Mutating a nanobody against an acyl carrier protein

The target, an acyl carrier protein from unclassified Fulvivirgaceae: MEIKESIRNYIKTELVNNKDHQALSDSDQLIESGVIDSLGIMKLIGFLEDNMSVQIDDMELVPENFSSIDAITSLVEKKIA

The starting nanobody: QVQLQESGGGLVQPGGSLRLSCSASGSLFSGNAMGWYRQALGKQRELVANIDDGGRTDYIDSVKGRFTISRDNAKNMVYLQMNSLKPEDTAVYFCNALPLYSYERISIRMYWGQGTQVTVSS

Modelled complex:
């Protein structure tokens, strides 16, 4: 399963509330729109570390890296490469 | 300035119980998710349990049914009740907070306490 597809599926099934998750695009702003909150980011970090075999450093916890599915995917791809 | 401080760790036999506590500054606590992570010697830290400001909780599978996270918003405290402890639960346990905003701007930053040692050994 591709990295982006795995991240997208986790966000849509485990983190998004039951409203409007079907309309979520990969570029949608997850935090500003309220789709994902701080609990969601904590769960996402755990998912990424366990399933992608990466360690997210505290310095990488910035809005640029976590603002969208696209951004999160780019962060993981950089850490794997 | 200690913004997060854990207590309640110790040595316990398998099957035993411990209750961890974490005091937090109001600016880290109010409106934010709080959590417990643990790090065993020579391993990466791992999430254990999270709780949001409204009381929604989440746990890793290995602790479900044994650990309970709770919070007291009036006292800025978060707790981890650990029952039926096993040797694999041995680790340093860290309280953490993840505020997403600073001055109404998105500013993701994880804050950690100093950690409290939990040792489960016969």
């Amino acid at each position: 399963m591709e990295i982006k597809e795995s991240i997208r599926n986790y966000i849509k099934t485990e983190l998004v509330n039951n409203k409007d998750h079907q309309a979520l695009s990969d570029s949608d702003q997850l935090i500003e729109s309220g789709v994902i909150d701080s609990l969601g980011i904590m769960k996402l970090i755990g998912f990424l570390e366990d399933n992608m075999s990466v360690q997210i450093d505290d310095m990488e916890l910035v809005p640029e890296n976590f603002s969208s599915i696209d951004a999160i995917t780019s962060l993981v791809e950089k850490k794997i490469a | 300035q200690v913004q997060l401080q854990e207590s309640g760790g110790g040595l316990v036999q398998p099957g035993g119980s411990l209750r961890l506590s974490c005091s937090a500054s109001g600016s880290l606590f109010s409106g934010n998710a709080m959590g417990w992570y643990r790090q065993a010697l020579g391993k990466q830290r791992e999430l254990v349990a999270n709780i949001d400001d409204g009381g929604r909780t989440d746990y890793i599978d290995s602790v479900k049914g044994r650990f309970t996270i709770s919070r007291d918003n009036a006292k800025n405290m978060v707790y981890l009740q650990m029952n039926s402890l096993k040797p694999e639960d041995t680790a340093v346990y860290f309280c953490n907070a993840l505020p997403l905003y600073s001055y109404e701007r998105i500013s993701i930053r994880m804050y950690w306490g100093q950690g409290t040692q939990v040792t489960v050994s016969s």

Residues are numbered sequentially along each chain, not by an antibody scheme. All structures and binding effects here were computed, and none was measured.

The site centred on the target's helical residues Ser38, Leu39, Ile41 and Met42, flanked by Asp37 and Lys43. The nanobody's CDR1 and CDR2 lay over this stretch, while CDR3 also reached the target's nonpolar Ile31, Leu61, Val62, Pro63 and Phe66. Framework residues met the target's Gln55 and Asp58. Each design was compared with the parent, the best sequence up to that point.

1. L98P + Y101I gave a predicted loss. In the parent's CDR3, Leu98 lay against the target's Ser38, Ile41 and Met42, and Tyr101 hydrogen-bonded to the target's Ile31 backbone. The mutant could not be placed reliably. Proline is shorter than leucine and constrains the backbone, which may have disturbed the loop.

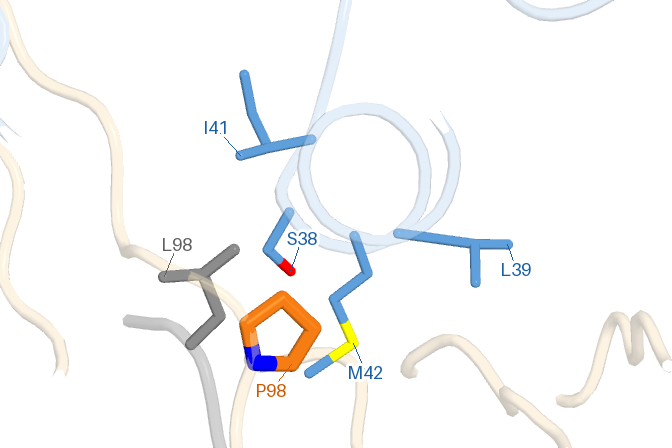
L98P overlaid on the parent's pose near Ser38, Ile41 and Met42, with the old side chain gray, the new one orange and target residues blue. These views use one predicted model apiece and draw its polar contacts as dashes; the text counts only contacts that most of the models share.

2. With N50I + L98N, the modelled interaction got weaker. Asn50 in CDR2 had rested on the target's Leu39 and Met42, so isoleucine looked chemically reasonable there. Asparagine at 98, however, would bring a polar amide to a largely nonpolar patch. No dependable complex emerged to test either reading.

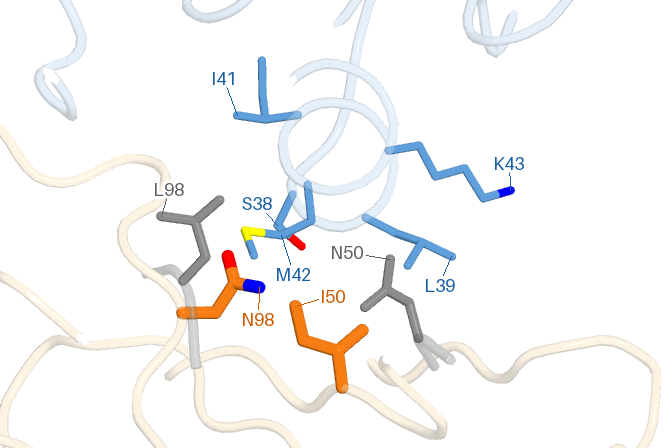
N50I and L98N beside the target's Leu39, Ile41 and Met42.

3. D58E + M110V was expected to reduce affinity. The binder's Asp58 in CDR2 had touched the target's Lys43, and Met110 in CDR3 the target's Leu61. Glutamate kept the charge, whereas the shorter valine may have fallen short of Leu61, though the binding geometry was too uncertain to tell.

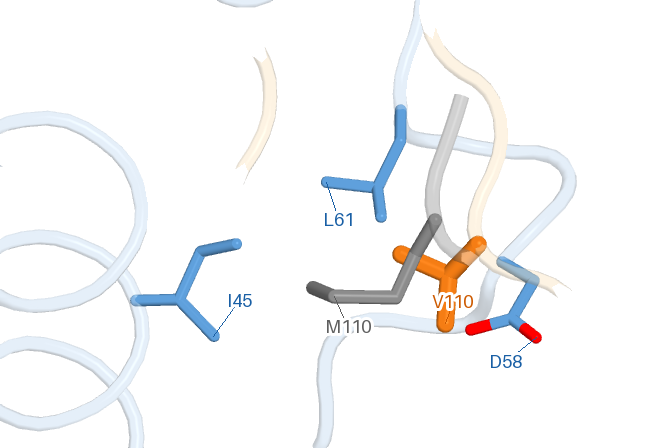
M110V overlaid on the parent's pose near the target's Ile45, Asp58 and Leu61.

4. Y101E + I108V also produced a predicted loss. Ile108 in CDR3 had nestled among the target's Ile31, Leu61, Val62, Pro63 and Phe66. Valine might underfill that space, and glutamate at 101 added charge near the target's Ile31. The mutant's position remained unresolved.

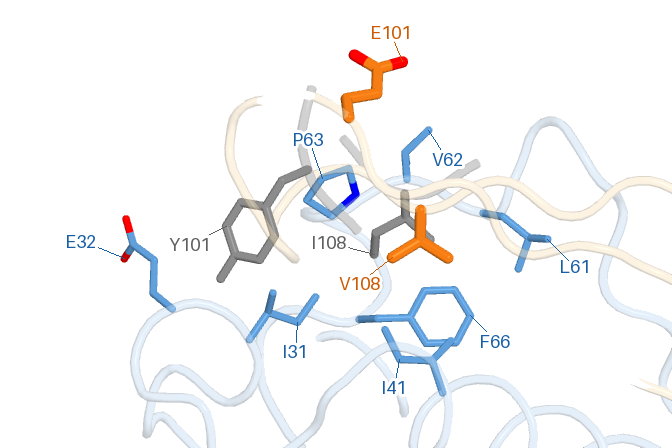
Y101E and I108V with the target's Ile31, Leu61, Val62, Pro63 and Phe66.

5. I108L + M110R made the modelled interaction stronger. Leu108 kept isoleucine's partners and added the target's Ile41. Arg110 still lay against the target's Leu61, but also formed a salt bridge with its Asp58 and a hydrogen bond to its Ile56 backbone. Arginine plausibly suited this border, offering a nonpolar stem and a charged tip. The binder's Leu98 also reached Leu61. Both mutations entered the parent.

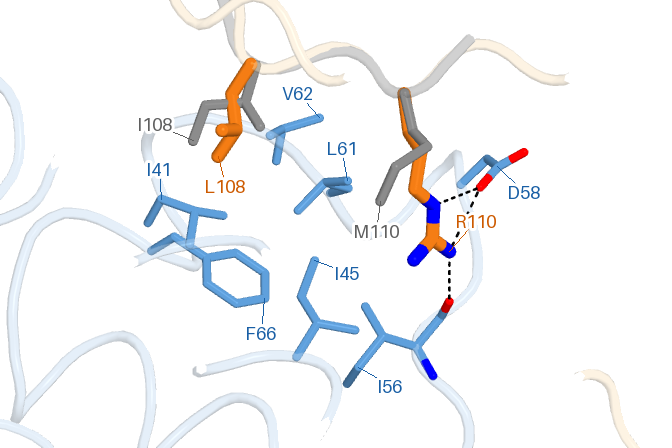
I108L and M110R among the target's Ile41, Ile56, Asp58 and Leu61.

6. L98D + L100E brought a large predicted loss. Both CDR3 leucines had covered the target's Ile41, with Leu100 also against its Asp37 and Ser38. No credible binding mode was found. Two carboxylates would be costly to bury here, and Asp37 might repel them.

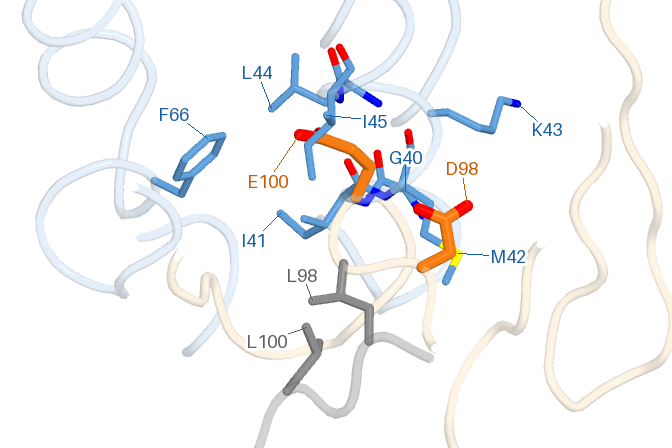
L98D and L100E overlaid on the parent's pose near the target's Ile41, Met42 and Ile45.

7. For D52V + L108F, the modelled interaction got much weaker, and the complex was poorly defined. Asp52 in CDR2 had touched the target's Leu39 while sitting near its like-charged Asp37. Any relief from removing that charge was apparently outweighed, perhaps because phenylalanine crowded the nonpolar cluster around position 108.

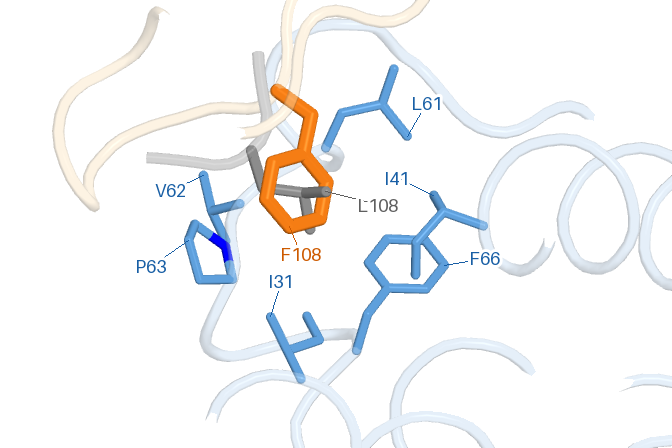
L108F amid the target's Ile31, Ile41, Leu61 and Phe66.

8. N32D + I51A was expected to enhance affinity. Position 32 in CDR1 only grazed the target's Ser38, and position 51 in CDR2 its Leu39, both before and after mutation. The binder's Leu98 even lost touch with the target's Leu61, so the contacts did not explain the result. This design became the parent.

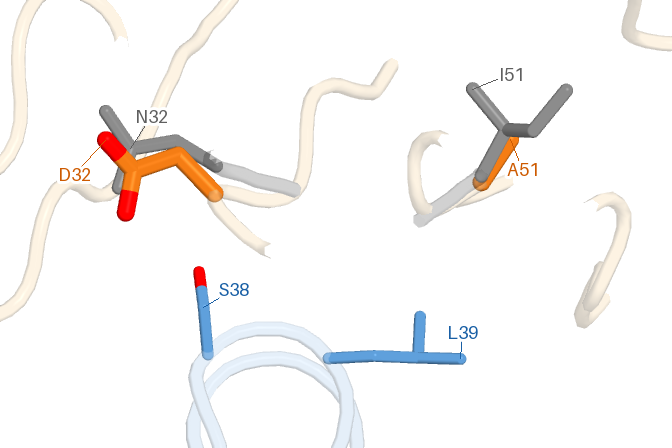
N32D and I51A near the target's Ser38 and Leu39.

9. L98I + Y101I was expected to reduce affinity sharply. Ile98 still met the target's Ile41 and Met42 but lacked Leu98's backbone hydrogen bond to Ser38. Ile101 gave up tyrosine's marginal contact with the target's Ile31. The binder's Ala33 also lost its backbone bond to Ser38, and Leu108 left Ile31. Keeping position 98 nonpolar seemed insufficient when the surrounding geometry changed.

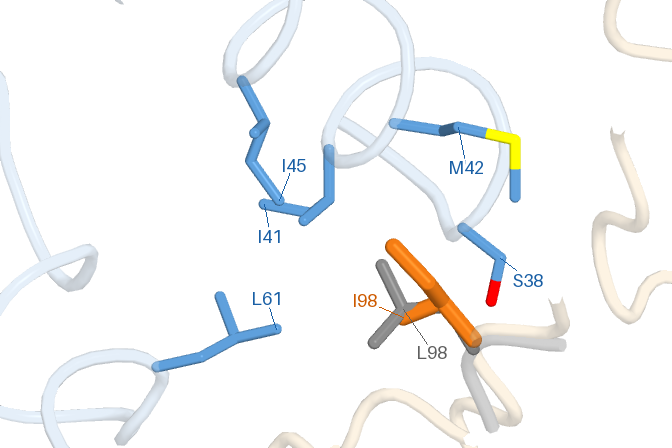
L98I beside the target's Ser38, Ile41 and Met42.

10. A large predicted loss followed M34Y + I106W. Position 34 in CDR1 skimmed the target's Met42 either way. Ile106 in CDR3 had fitted against the target's Ile31, Glu32 and Pro63, whereas tryptophan merely brushed Pro63, and the binder's Leu108 lost Ile31. The indole may have been too bulky for this spot.

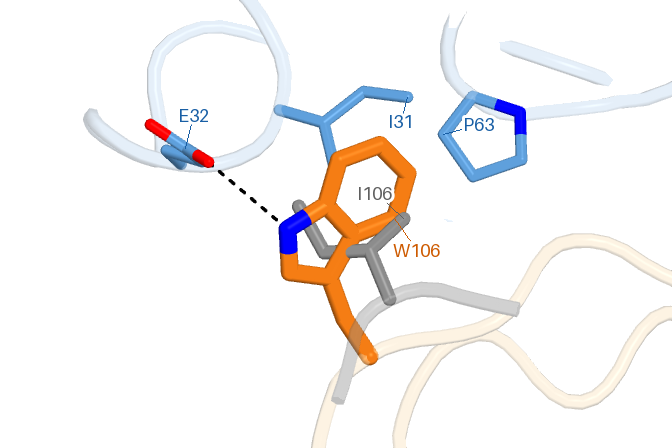
I106W near the target's Ile31, Glu32 and Pro63.

11. I106F + S107E weakened the modelled interaction. Phe106 retained all of isoleucine's partners, and neighbouring Glu107, like serine, hardly engaged the target. The binder's Leu100 gained the target's Ile31, but Leu108 lost its Ile41. The ring may have nudged the loop, although the contacts offered only weak evidence.

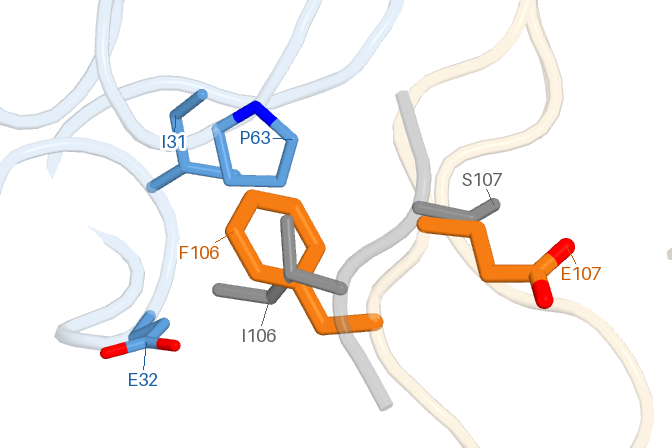
I106F and S107E by the target's Ile31, Glu32 and Pro63.

12. S102R + Y103G yielded a predicted gain. Neither CDR3 position had held a lasting contact. Arg102 now hydrogen-bonded to the backbone of the target's Ile31 and Ile36, while Gly103 stayed clear, perhaps letting the loop turn more easily. The binder's Leu98 regained the target's Leu61 and Leu100 met Ile31, although Leu108 released Ile31 and Phe66. Both mutations were carried forward.

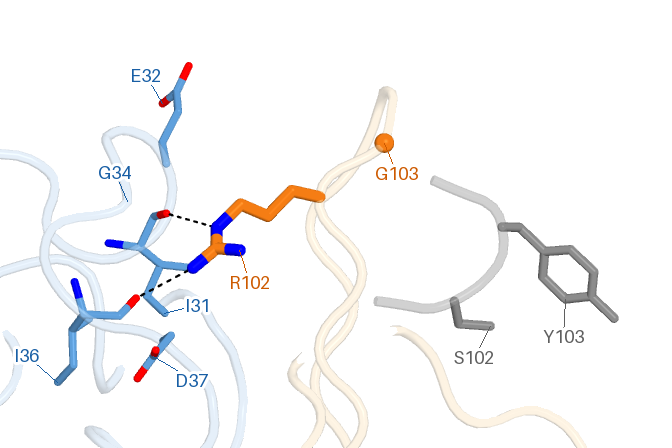
S102R and Y103G near the target's Ile31 and Ile36, with the parent overlaid on the new pose.

13. With R56T + L100H, the modelled interaction became far weaker. Arg56 in CDR2 had formed a salt bridge with the target's Asp37 and leaned on its Leu39; threonine did neither. His100 only grazed Asp37 and Ser38, without leucine's contact with the target's Ile31. The binder's Ala33 lost its bond to Ser38, and Arg102 its bond to Ile31, suggesting that the disturbance spread.

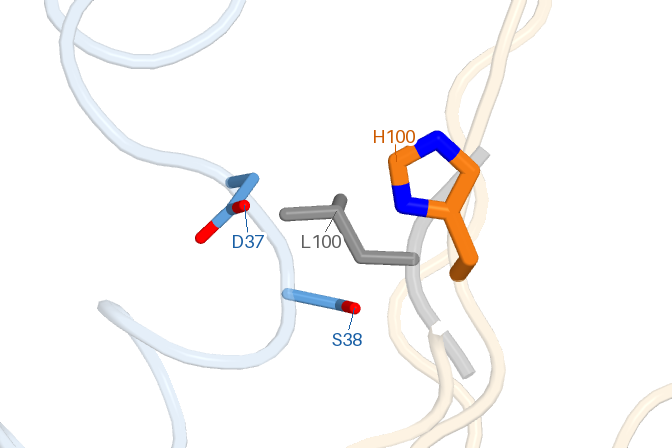
L100H near the target's Asp37 and Ser38, with the parent overlaid on the new pose.

14. D32T + L100K was expected to lower affinity. Thr32 lost aspartate's faint touch on the target's Ser38. Lys100 scarcely reached Ser38 and formed no salt bridge with the target's Asp37, despite their opposite charges. The binder's Ala33 and Leu98 lost their backbone bonds to Ser38, while Pro99 gained one. Lysine probably replaced leucine's packing poorly.

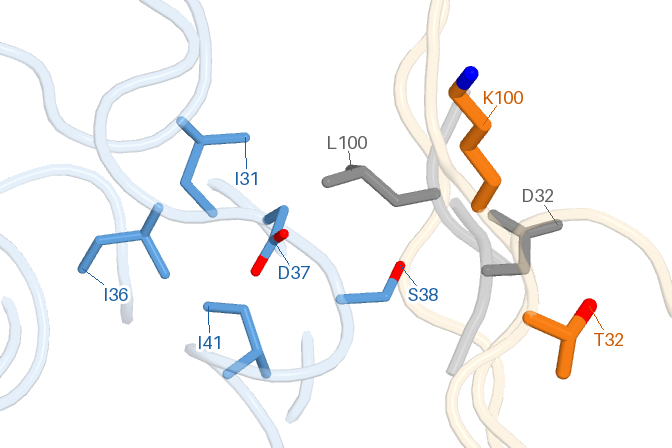
D32T and L100K near the target's Ile31, Asp37 and Ser38.

15. D58T + L98F caused a large predicted loss. The binder's Thr58 kept the target's Lys43 and added Leu39. Phe98 preserved contact with the target's Ser38, Ile41 and Met42 but not Leu61. Further along CDR3, Arg102 lost both its hydrogen bonds to the target backbone. The larger ring may have displaced the loop, at a cost that new packing elsewhere did not repay.

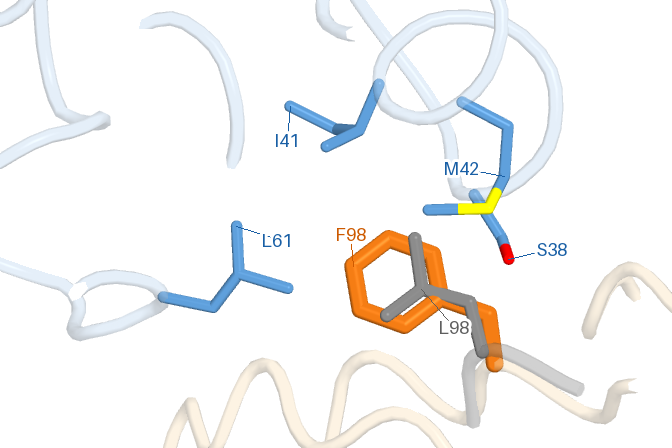
L98F with the target's Ser38, Ile41, Met42 and Leu61.

16. The modelled interaction got weaker with R56G + A97I. Glycine removed the binder's Arg56 salt bridge to the target's Asp37 and its packing on Leu39. Ile97 in CDR3 did not keep even alanine's slight contact with the target's Met42. As in design 13, losing the arginine was a likely contributor.

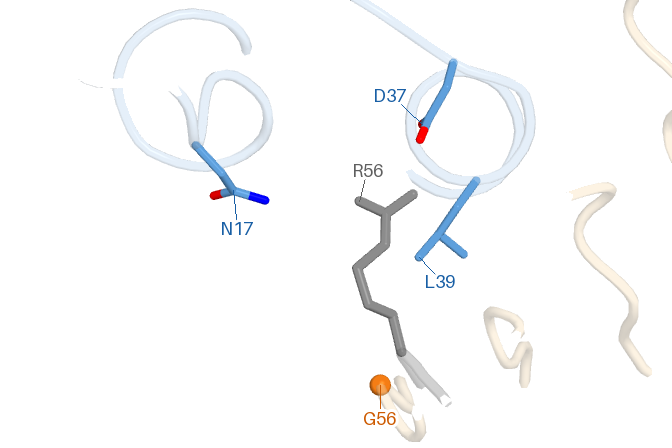
R56G near the target's Asn17, Asp37 and Leu39.

17. D58G + S107E was expected to enhance affinity. The binder's Gly58 had little contact with the target's Lys43, but neighbouring Thr57 gained a backbone hydrogen bond to it. Removing the side chain may have allowed that approach. Glu107 just brushed the target's Pro63; it had also appeared in design 11, a predicted loss, so its own contribution was unclear. The pair joined the parent.

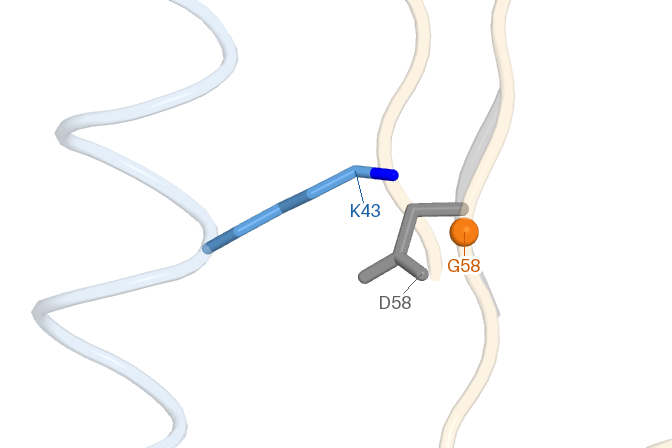
D58G beside the target's Lys43.

18. T57N + L98R led to a large predicted loss, with no trustworthy placement. The binder's Thr57 had bonded to the target's Lys43 through its backbone, which asparagine could in principle still do. Arginine at 98 seemed the likelier problem, bringing charge to the target's Ile41, Met42 and Leu61.

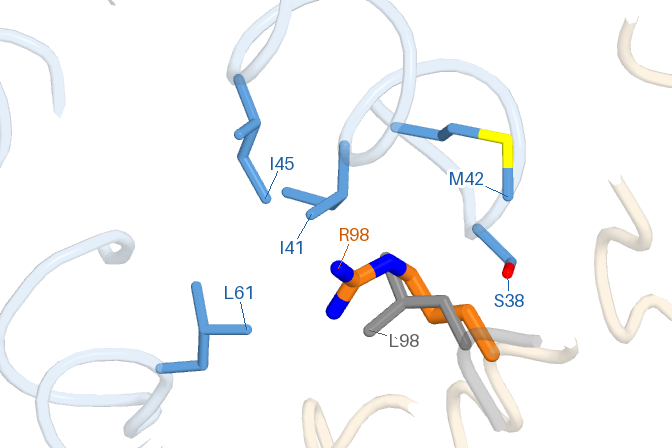
L98R by the target's Ile41, Met42 and Leu61.

19. R102H + L108R was expected to reduce affinity greatly, and the modelling did not settle on a complex. Histidine probably could not reproduce Arg102's reach to the backbone of the target's Ile31 and Ile36. Arg108 would put a charge where leucine had met the target's Ile41, Leu61 and Pro63.

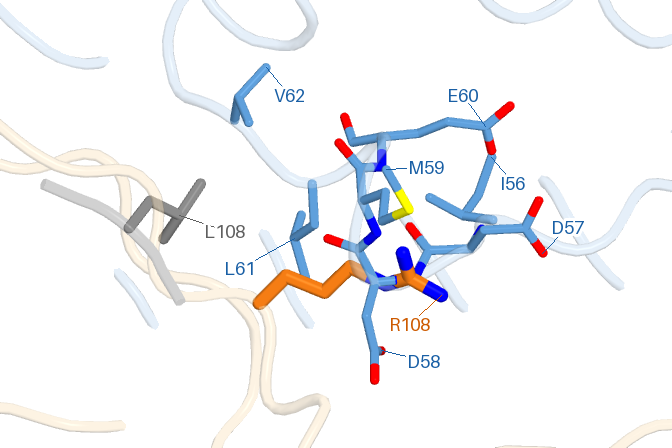
L108R overlaid on the parent's pose near the target's Asp58, Leu61 and Val62.

Design 17 was the best overall, with a confidently modelled interface and a large predicted gain over the start. It carried N32D + I51A + D58G + S102R + Y103G + S107E + I108L + M110R.

Its sequence: QVQLQESGGGLVQPGGSLRLSCSASGSLFSGDAMGWYRQALGKQRELVANADDGGRTGYIDSVKGRFTISRDNAKNMVYLQMNSLKPEDTAVYFCNALPLYRGERIELRRYWGQGTQVTVSS

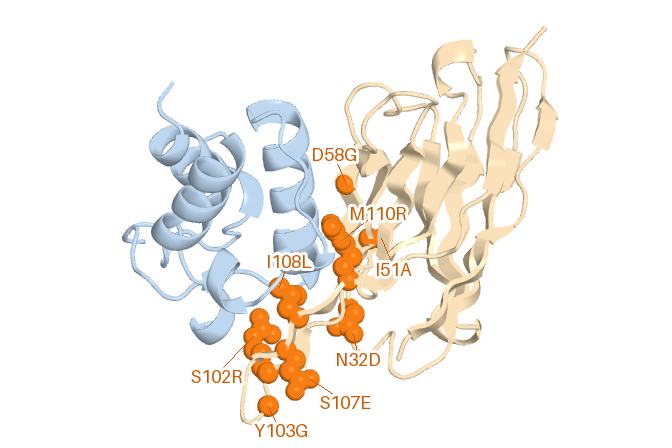
The final complex, with the target pale blue, the binder pale orange and side chains that differ from the start shown as orange spheres.

Because mutations always came in pairs, the preferences of single positions are inferences. The predictions favored a core of medium-sized aliphatic CDR3 side chains: Leu98 on the target's Ile41, Met42 and Leu61, Leu100 on its Ile31, Asp37 and Ser38, Ile106 on its Ile31, Glu32 and Pro63, and Leu108 on its Ile41, Leu61 and Pro63. Every design that replaced Leu98, Leu100 or Ile106 gave a predicted loss, even with isoleucine at 98.

Around that core, the predictions favored arginines with specific partners: the binder's Arg56 with the target's Asp37, Arg102 with its Ile31 and Ile36 backbone, and Arg110 with its Asp58 and Ile56 backbone. They also favored keeping the backbone hydrogen bonds from the binder's Ala33 and Leu98 to the target's Ser38, and from Thr57 to its Lys43, the last seen with glycine at binder position 58. They disfavored charged, polar or aromatic replacements in the aliphatic core, and shorter side chains in place of Arg56 or Arg102.